The target is an archaeal DUF424 domain-containing protein: MITMKVTNINGEILLAAADSELVGREFRSGRLHINVKPEFYGEMKVSDETFLSTMNICTIANLVGRHVIDLAIKANFIDPENVINIGDVPHAQMARMPE

Starting antibody Fv, numbered sequentially along each chain: VH: EVQLQESGTELVKPGASVKISCKASGYDVFSRATHWVKQRPEQGLEWIGYIYPNAGMLKYNEKFKVKATLTADQSSSTAYMQLNSLTSEDSAVYFCKRPLSGATGREYWGQGTTLTVSS VL: DIELTQSPSSLSASLGGKVTITCKASQDIHNFVGWYQHKPGKGPRLLIHYNESLLPGIPSRFRGSGSGRDYSFSISNLEGGDIATYYCLQDFEGETFGGGTKLEIK

Structure prediction before any mutation:
């Protein structure tokens, strides 16, 4: 299950998505830290389909968790080399310029 | 340049099957979802389903789950829709489309395939 | 499957005027609504996606609004080129088109 929040600011569609079980938790590994805040990642639970459709229309994405990251890699939205692991929890950001 | 080129107009008999093609130019058909839409003048637009090969996803509108079969061929970069057990209710224009991408700001549609089912 | 009820089925309005079309979903669709223009002999044209976002080249006299299950689309300063059938589309889970609204300008 995926939890996500979509924000439209001045034509910029921003997606924050996380594996639902991670929301509300905090992870630390060395100097790396992520707090999977519900106010940033939202409460909307969505299917893999809806997540991927939103990835396709967003200009900025912030992704946390193995399931969302694996989907995004498989669909060619992110490069595996750009994934940062915080312990066992993968994290990636994506930004693209409108053409 | 991204383009979707559909197969031409089809005239078929009731009970037959037809396979409509949608050739994707300018990108790999496996890398995006391809949706299919039925248009009849008096009934408007109906979504049939989509196929998204790289994501391993295939979904049908329940109304079309038995009627339609969606496939894709990567080597030819072509999506296909097969319609079975044709009746006059299947006479329509059928579009393929690629959904809006934030990168291009565009949605792409094929030109439409007119299917006429008549005895 | 998510149902969309689009109203009205037809409209007649004057040049320079304004029209509003509504679309009600059977469940919360979280702003995942698009609005299409469809003219005879042409393919459908997406005008607005994600409730309020205009596609490039679409003038701001086209507007989407709403939330939850209830969404609206308006066209201001109507021009002859706006004669078309308009459809809402939900793309929250699968896709569903509304029944369409035929717009005529007298």
């Amino acid at each position: 299950m995926i939890t996500m929040k979509v924000t439209n600011i001045n034509g910029e569609i921003l997606l924050a998505a996380a594996d639902s079980e991670l929301v509300g938790r905090e992870f630390r590994s060395g100097r790396l830290h992520i707090n999977v805040k519900p106010e940033f990642y939202g409460e909307m639970k969505v299917s893999d389909e809806t997540f991927l459709s939103t990835m396709n229309i967003c200009t900025i994405a912030n992704l946390v968790g193995r399931h969302v990251i694996d989907l995004a890699i498989k669909a060619n939205f992110i490069d595996p080399e750009n994934v940062i692991n915080i312990g066992d929890v993968p994290h990636a950001q994506m930004a693209r310029m409108p053409e | 340049e991204v383009q979707l080129q559909e197969s031409g107009t089809e005239l078929v008999k009731p009970g037959a099957s037809v396979k409509i093609s949608c050739k994707a130019s300018g990108y790999d058909v496996f890398s995006r979802a391809t949706h299919w839409v039925k248009q009849r003048p008096e009934q408007g637009l109906e979504w049939i389903g989509y196929i998204y090969p790289n994501a391993g996803m295939l979904k049908y509108n329940e109304k079309f789950k038995v009627k339609a079969t969606l496939t894709a061929d990567q080597s030819s970069s072509t999506a296909y829709m097969q319609l079975n057990s044709l009746t006059s209710e299947d006479s329509a224009v059928y579009f393929c489309k690629r959904p809006l991408s934030g990168a291009t700001g565009r949605e792409y549609w094929g030109q439409g395939t007119t299917l006429t089912v008549s005895s | 499957d998510i149902e969309l009820t689009q109203s009205p089925s037809s409209l007649s309005a004057s040049l320079g005027g304004k029209v509003t079309i509504t679309c009600k979903a059977s469940q919360d669709i979280h702003n995942f609504v698009g609005w299409y223009q469809h003219k005879p002999g042409k393919g459908p044209r997406l005008l607005i996606h994600y409730n309020e976002s205009l596609l490039p080249g679409i003038p701001s006299r086209f507007r989407g609004s709403g939330s939850g299950r209830d969404y609206s689309f308006s066209i201001s300063n109507l021009e002859g080129g706006d004669i078309a059938t308009y459809y809402c589309l939900q793309d929250f889970e699968g896709e569903t088109f509304g029944g369409g609204t035929k717009l005529e300008i007298k």

All structures and effects described here are computational predictions, and none has been confirmed by experiment.

Trial 1 mutates heavy-chain lysine 59 to serine and light-chain phenylalanine 32 to leucine. Lys59 forms a salt bridge with target Glu49, and Phe32 rests against target Met4 and Met44. Predicted binding is weaker than for the starting design, which remains the reference. Both replacements only graze the target, suggesting that they are too short.

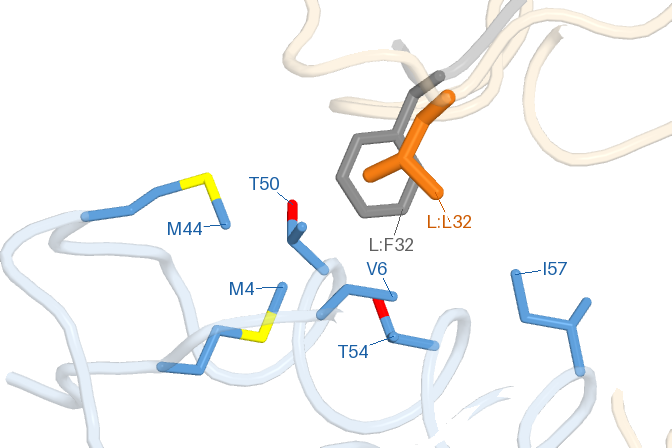
Light-chain phenylalanine 32 (gray) to leucine (orange), with target Met4, Met44, Thr54 and Ile57 (blue). These views use one predicted model apiece and draw its polar contacts as dashes; the text counts only contacts that most of the models share.

Trial 2 changes heavy-chain leucine 100 to valine and light-chain glutamate 93 to aspartate. Leu100 contacts target Ile57, while Glu93 hydrogen-bonds to target Ser47 and Thr50. The variant underperforms in silico. Losing these contacts probably explains this, especially as Asp93 stays near the like-charged target Glu49.

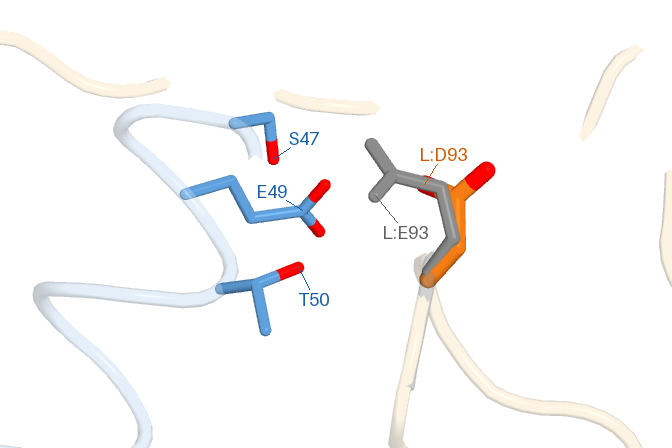
Light-chain glutamate 93 to aspartate, with target Ser47, Glu49 and Thr50.

Trial 3 combines heavy-chain lysine 59 to tyrosine with light-chain phenylalanine 92 to methionine. Lys59 pairs with target Glu49, and Phe92 covers target Val46 and Thr50. The pair is predicted to destabilize the complex greatly. Tyr59 touches Glu49 without balancing its charge, and Met92 misses Val46; either loss could be responsible.

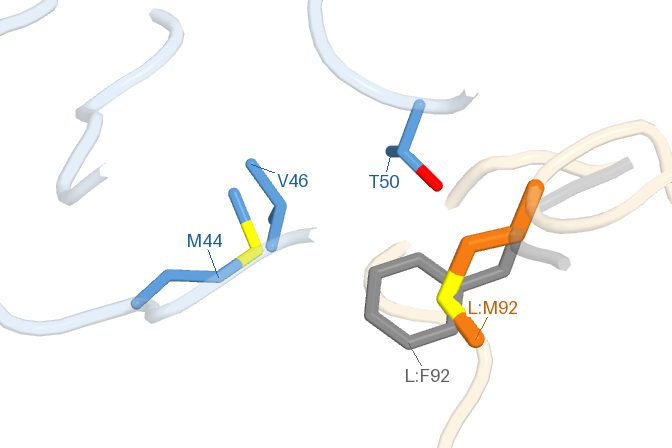
Light-chain phenylalanine 92 to methionine, with target Val46 and Thr50.

Trial 4 makes heavy-chain threonine 104 to valine and light-chain phenylalanine 32 to leucine. Thr104 grazes target Glu99, and Phe32 meets target Met4 and Met44. The design comes out far behind in the prediction. Val104 settles against Glu99, but the methionine contacts disappear, as does the backbone hydrogen bond from heavy-chain Leu100 to target Asn56. These losses apparently outweigh gains elsewhere.

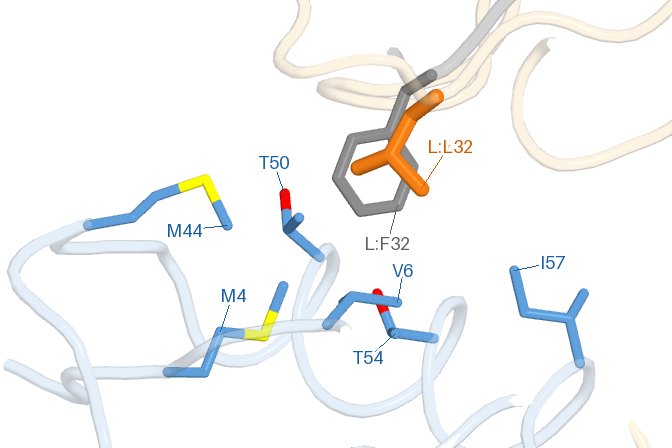
Light-chain phenylalanine 32 to leucine, with target Met4, Met44 and Thr50.

Trial 5 mutates heavy-chain leucine 100 to tyrosine and glycine 102 to arginine. Both original backbones hydrogen-bond to target Asn56, and Leu100 touches target Ile57. The variant outperforms in silico and becomes the reference. Tyr100 retains the Ile57 contact. Arg102 keeps its backbone bond, adds hydrogen bonds to the backbones of target Gly11 and Ile57, and lies along target Ile57, Thr59 and Arg96. Arginine's reach plausibly helps, although neither mutation is tested alone.

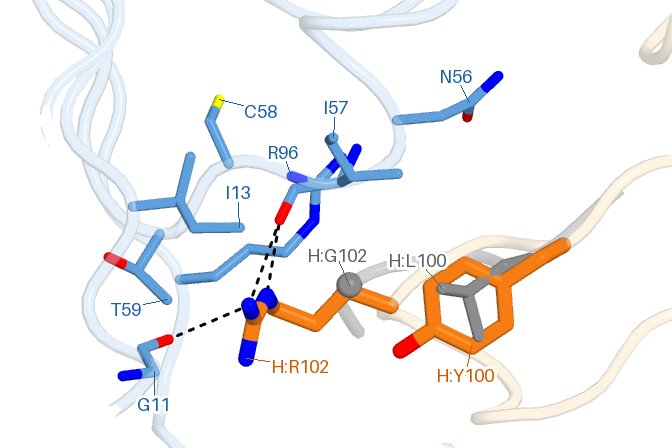
Heavy-chain leucine 100 to tyrosine and glycine 102 to arginine, with target Gly11, Asn56, Ile57 and Thr59.

Trial 6 changes heavy-chain proline 99 to aspartate and alanine 103 to arginine, neither of which consistently touches the target in the reference. The result is inferior by the score. Asp99 hydrogen-bonds to target Asn56 and Arg103 brushes target Glu99, but heavy-chain Arg102 loses its bonds to target Asn56 and Ile57, perhaps because the loop shifts.

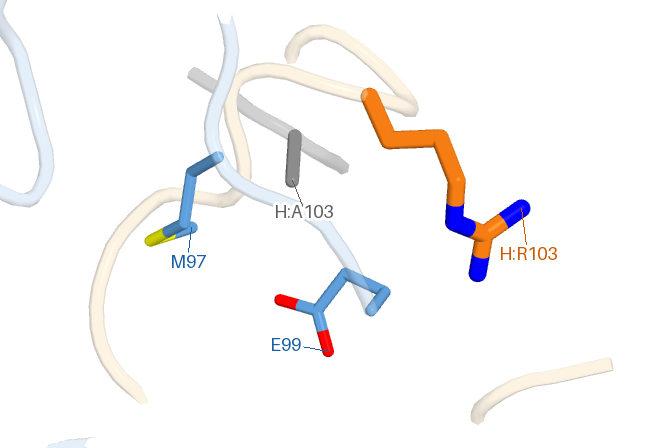
Heavy-chain alanine 103 to arginine, with target Met97 and Glu99.

Trial 7 pairs heavy-chain serine 101 to aspartate with light-chain serine 53 to isoleucine. Ser101 contacts target Asn56, and Ser53 hydrogen-bonds to target Asn8. The mutations are predicted to stabilize the complex, and both are kept. Asp101 forms a salt bridge with target Arg96, Ile53 leans on target Asn8 and Ile13, and light-chain Glu52 takes over the Asn8 bond. Charge pairing and nonpolar contact may both contribute.

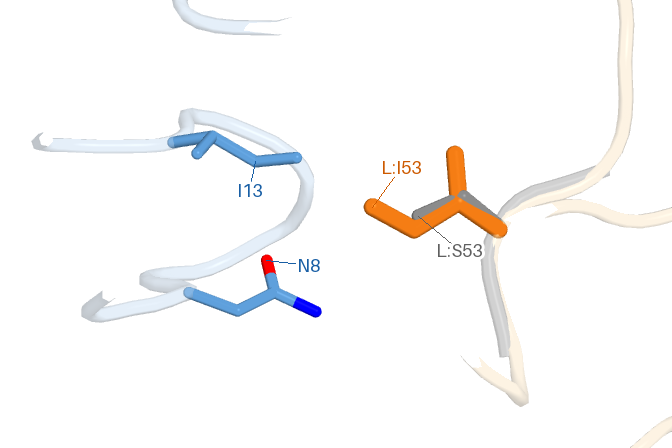
Light-chain serine 53 to isoleucine, with target Asn8 and Ile13.

Trial 8 introduces heavy-chain serine 31 to phenylalanine and light-chain phenylalanine 92 to leucine. Ser31 has no regular target partner, whereas Phe92 lies against target Met44 and Val46. Predicted binding is weaker. Phe31 reaches target Asn76, but Leu92 gives up both hydrophobic contacts, the likelier cause.

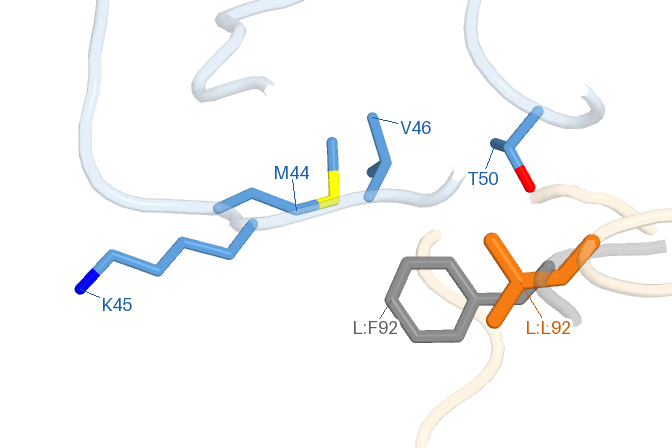
Light-chain phenylalanine 92 to leucine, with target Met44 and Val46.

Trial 9 mutates heavy-chain tyrosine 100 to arginine and light-chain glutamate 93 to leucine. Tyr100 covers target Ile57, and Glu93 now only skims target Thr50. The design underperforms badly in silico. Neither replacement makes firm contact, and heavy-chain Arg102 and Ala103 lose interactions too. A charged side chain probably suits the nonpolar Ile57 poorly.

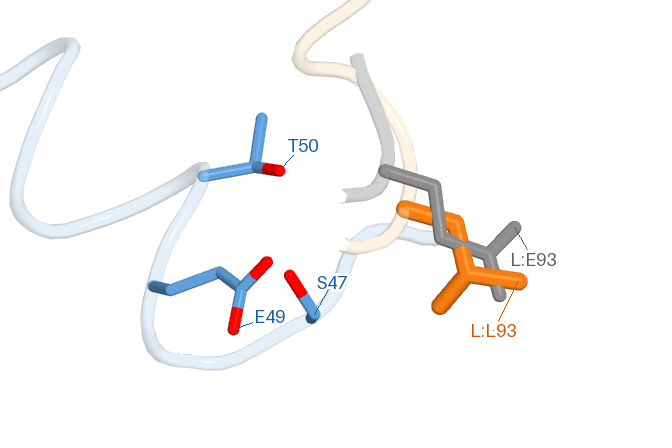
Light-chain glutamate 93 to leucine, with target Ser47, Glu49 and Thr50.

Trial 10 combines heavy-chain serine 31 to phenylalanine and asparagine 54 to serine. Ser31 lacks a lasting contact, and Asn54 grazes target Lys74 and Asn76. The pair comes out ahead in the prediction and enters the reference. Phe31 meets Asn76, Ser54 hydrogen-bonds to the Lys74 backbone, and heavy-chain Arg32 engages target Ala75 and Phe77. The wider footprint likely helps, and the result further implicates light-chain Leu92 in trial 8.

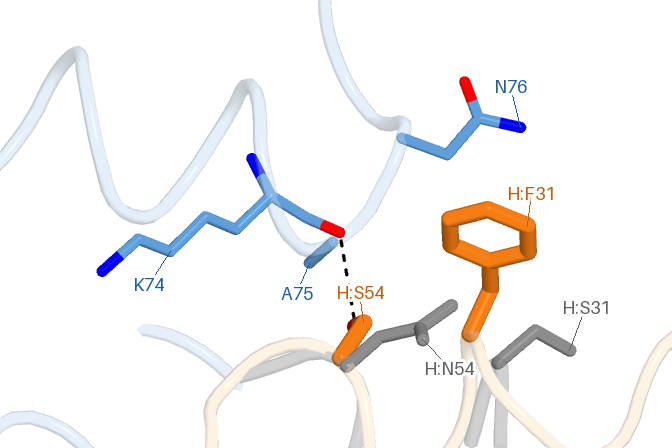
Heavy-chain serine 31 to phenylalanine and asparagine 54 to serine, with target Lys74, Ala75 and Asn76.

Trial 11 changes heavy-chain aspartate 101 to glycine and light-chain phenylalanine 32 to leucine. Asp101 pairs with target Arg96, and Phe32 now rests on target Thr50. The variant is far inferior by the score. The salt bridge vanishes, Leu32 scarcely reaches Thr50, and glycine may loosen the loop. Every Leu32 variant has fallen behind, though always with a second mutation.

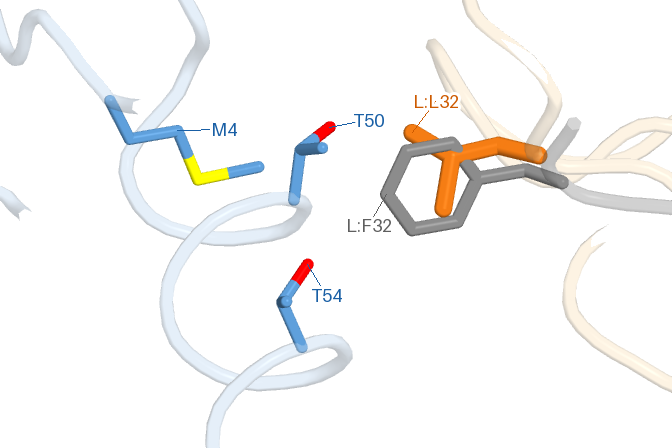
Light-chain phenylalanine 32 to leucine, with target Met4, Thr50 and Thr54.

Trial 12 mutates light-chain histidine 30 to glycine and isoleucine 53 to phenylalanine. His30 touches target Met44, and Ile53 contacts target Gly11 and Ile13. The pair is predicted to destabilize the complex. Gly30 loses Met44. Phe53 keeps both contacts and adds target Asn8, but heavy-chain Arg102 no longer bonds to Gly11. Lost packing or crowding by the ring could be responsible.

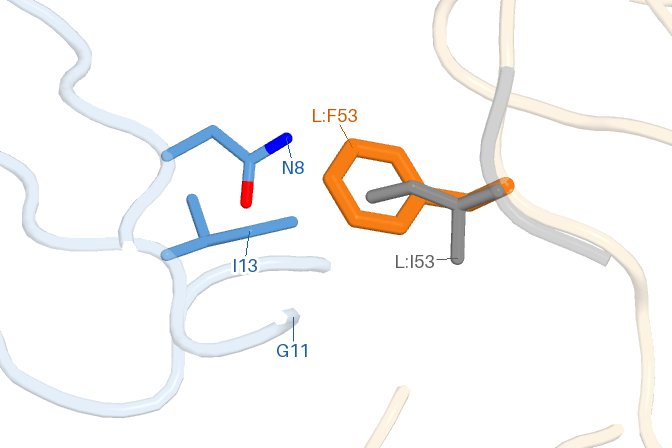
Light-chain isoleucine 53 to phenylalanine, with target Asn8, Gly11 and Ile13.

Trial 13 joins heavy-chain aspartate 101 to serine with light-chain tyrosine 50 to phenylalanine. Asp101 bridges to target Arg96, while Tyr50 spans target Val6, Ile13 and Ile57. The design comes out behind in the prediction. Ser101 trades the salt bridge for contact with target Asn56, and Phe50 retains only Val6, so both may carry a cost.

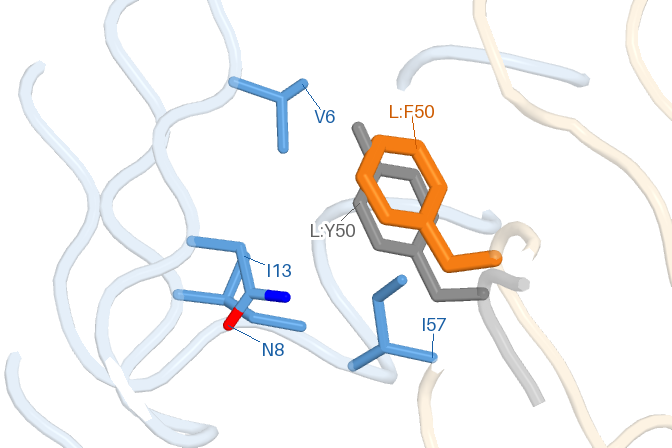
Light-chain tyrosine 50 to phenylalanine, with target Val6, Ile13 and Ile57.

Trial 14 changes light-chain aspartate 91 to tryptophan and phenylalanine 92 to tyrosine. Asp91 brushes target Ser53, and Phe92 covers target Val46 and Thr50. Predicted binding is essentially unchanged, so the reference stands. Trp91 contacts target Ser53 and Ile57, while Tyr92 shifts onto target Met44 and hydrogen-bonds to the backbone of target Lys45. The contacts do not explain the lack of benefit.

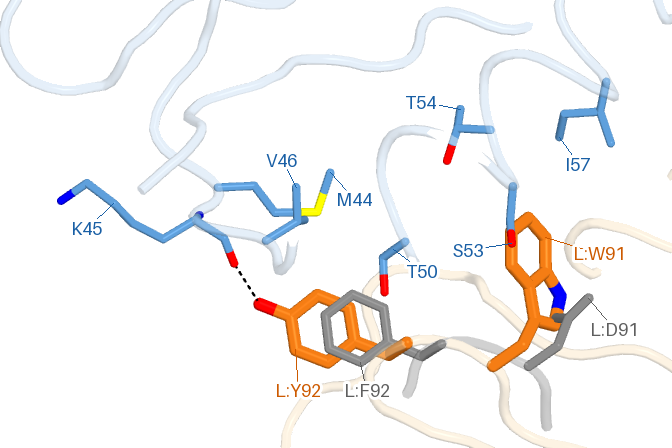
Light-chain aspartate 91 to tryptophan and phenylalanine 92 to tyrosine, with target Met44, Lys45, Ser53 and Ile57.

Trial 15 mutates heavy-chain serine 54 to threonine and aspartate 101 to asparagine. Ser54 bonds to the backbone of target Lys74, and Asp101 pairs with target Arg96. The variant underperforms in silico. Both interactions disappear, and new hydrogen bonds from Asn101 to target Asn56 and Pro98 apparently cannot compensate.

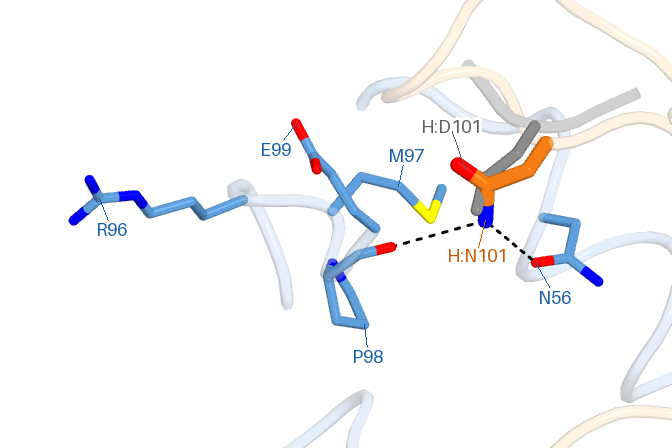
Heavy-chain aspartate 101 to asparagine, with target Asn56, Arg96 and Pro98.

Trial 16 changes heavy-chain alanine 55 to arginine and methionine 57 to arginine. Ala55 skims target Leu52, and Met57 lies across target Asp48, Glu49 and Leu52. Predicted binding is much weaker. Arg55 presses on target Leu52 and Ala75, Arg57 loses Leu52, and neither forms a salt bridge. Heavy-chain Phe31 and Arg32 lose their contacts with target Ala75 through Phe77, suggesting that the added bulk displaces them.

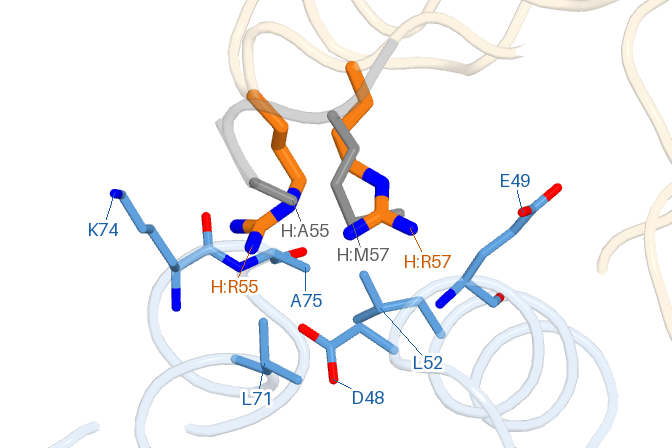
Heavy-chain alanine 55 to arginine and methionine 57 to arginine, with target Asp48, Glu49, Leu52 and Ala75.

The best design, far ahead of the start in the prediction, carries the mutations of trials 5, 7 and 10: VH: EVQLQESGTELVKPGASVKISCKASGYDVFFRATHWVKQRPEQGLEWIGYIYPSAGMLKYNEKFKVKATLTADQSSSTAYMQLNSLTSEDSAVYFCKRPYDRATGREYWGQGTTLTVSS VL: DIELTQSPSSLSASLGGKVTITCKASQDIHNFVGWYQHKPGKGPRLLIHYNEILLPGIPSRFRGSGSGRDYSFSISNLEGGDIATYYCLQDFEGETFGGGTKLEIK

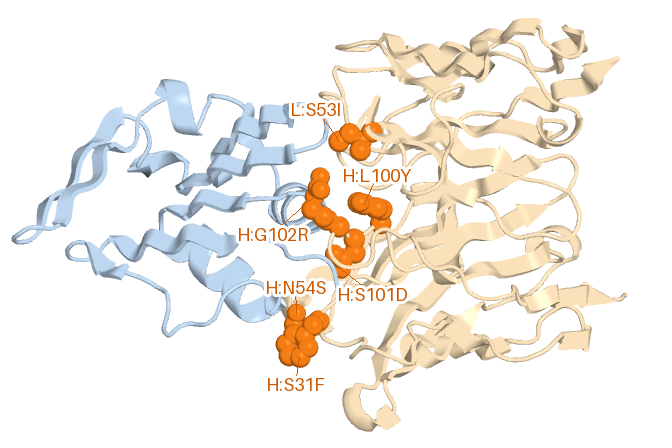
The final complex, with the target pale blue, the binder pale orange and the mutated side chains as orange spheres.

Because mutations come in pairs, individual preferences are inferences. In the heavy chain, the predictions favor Tyr100 against target Ile57, an acidic residue at 101 facing target Arg96, and a long hydrogen-bond donor, Arg102, reaching the target backbone. They also favor positive Lys59 beside target Glu49, nonpolar Met57 on target Leu52, and aromatic Phe31 with small, polar Ser54 along target Lys74 through Asn76.

In the light chain, they favor aromatic rings at 32 and 92 around target Met44, Val46 and Thr50, together with His30 and Glu93 nearby, and Tyr50 and nonpolar Ile53 around target Ile13. They disfavor replacing those rings with nonaromatic side chains, removing either salt bridge, and placing arginine at heavy-chain positions 55, 57, 100 or 103.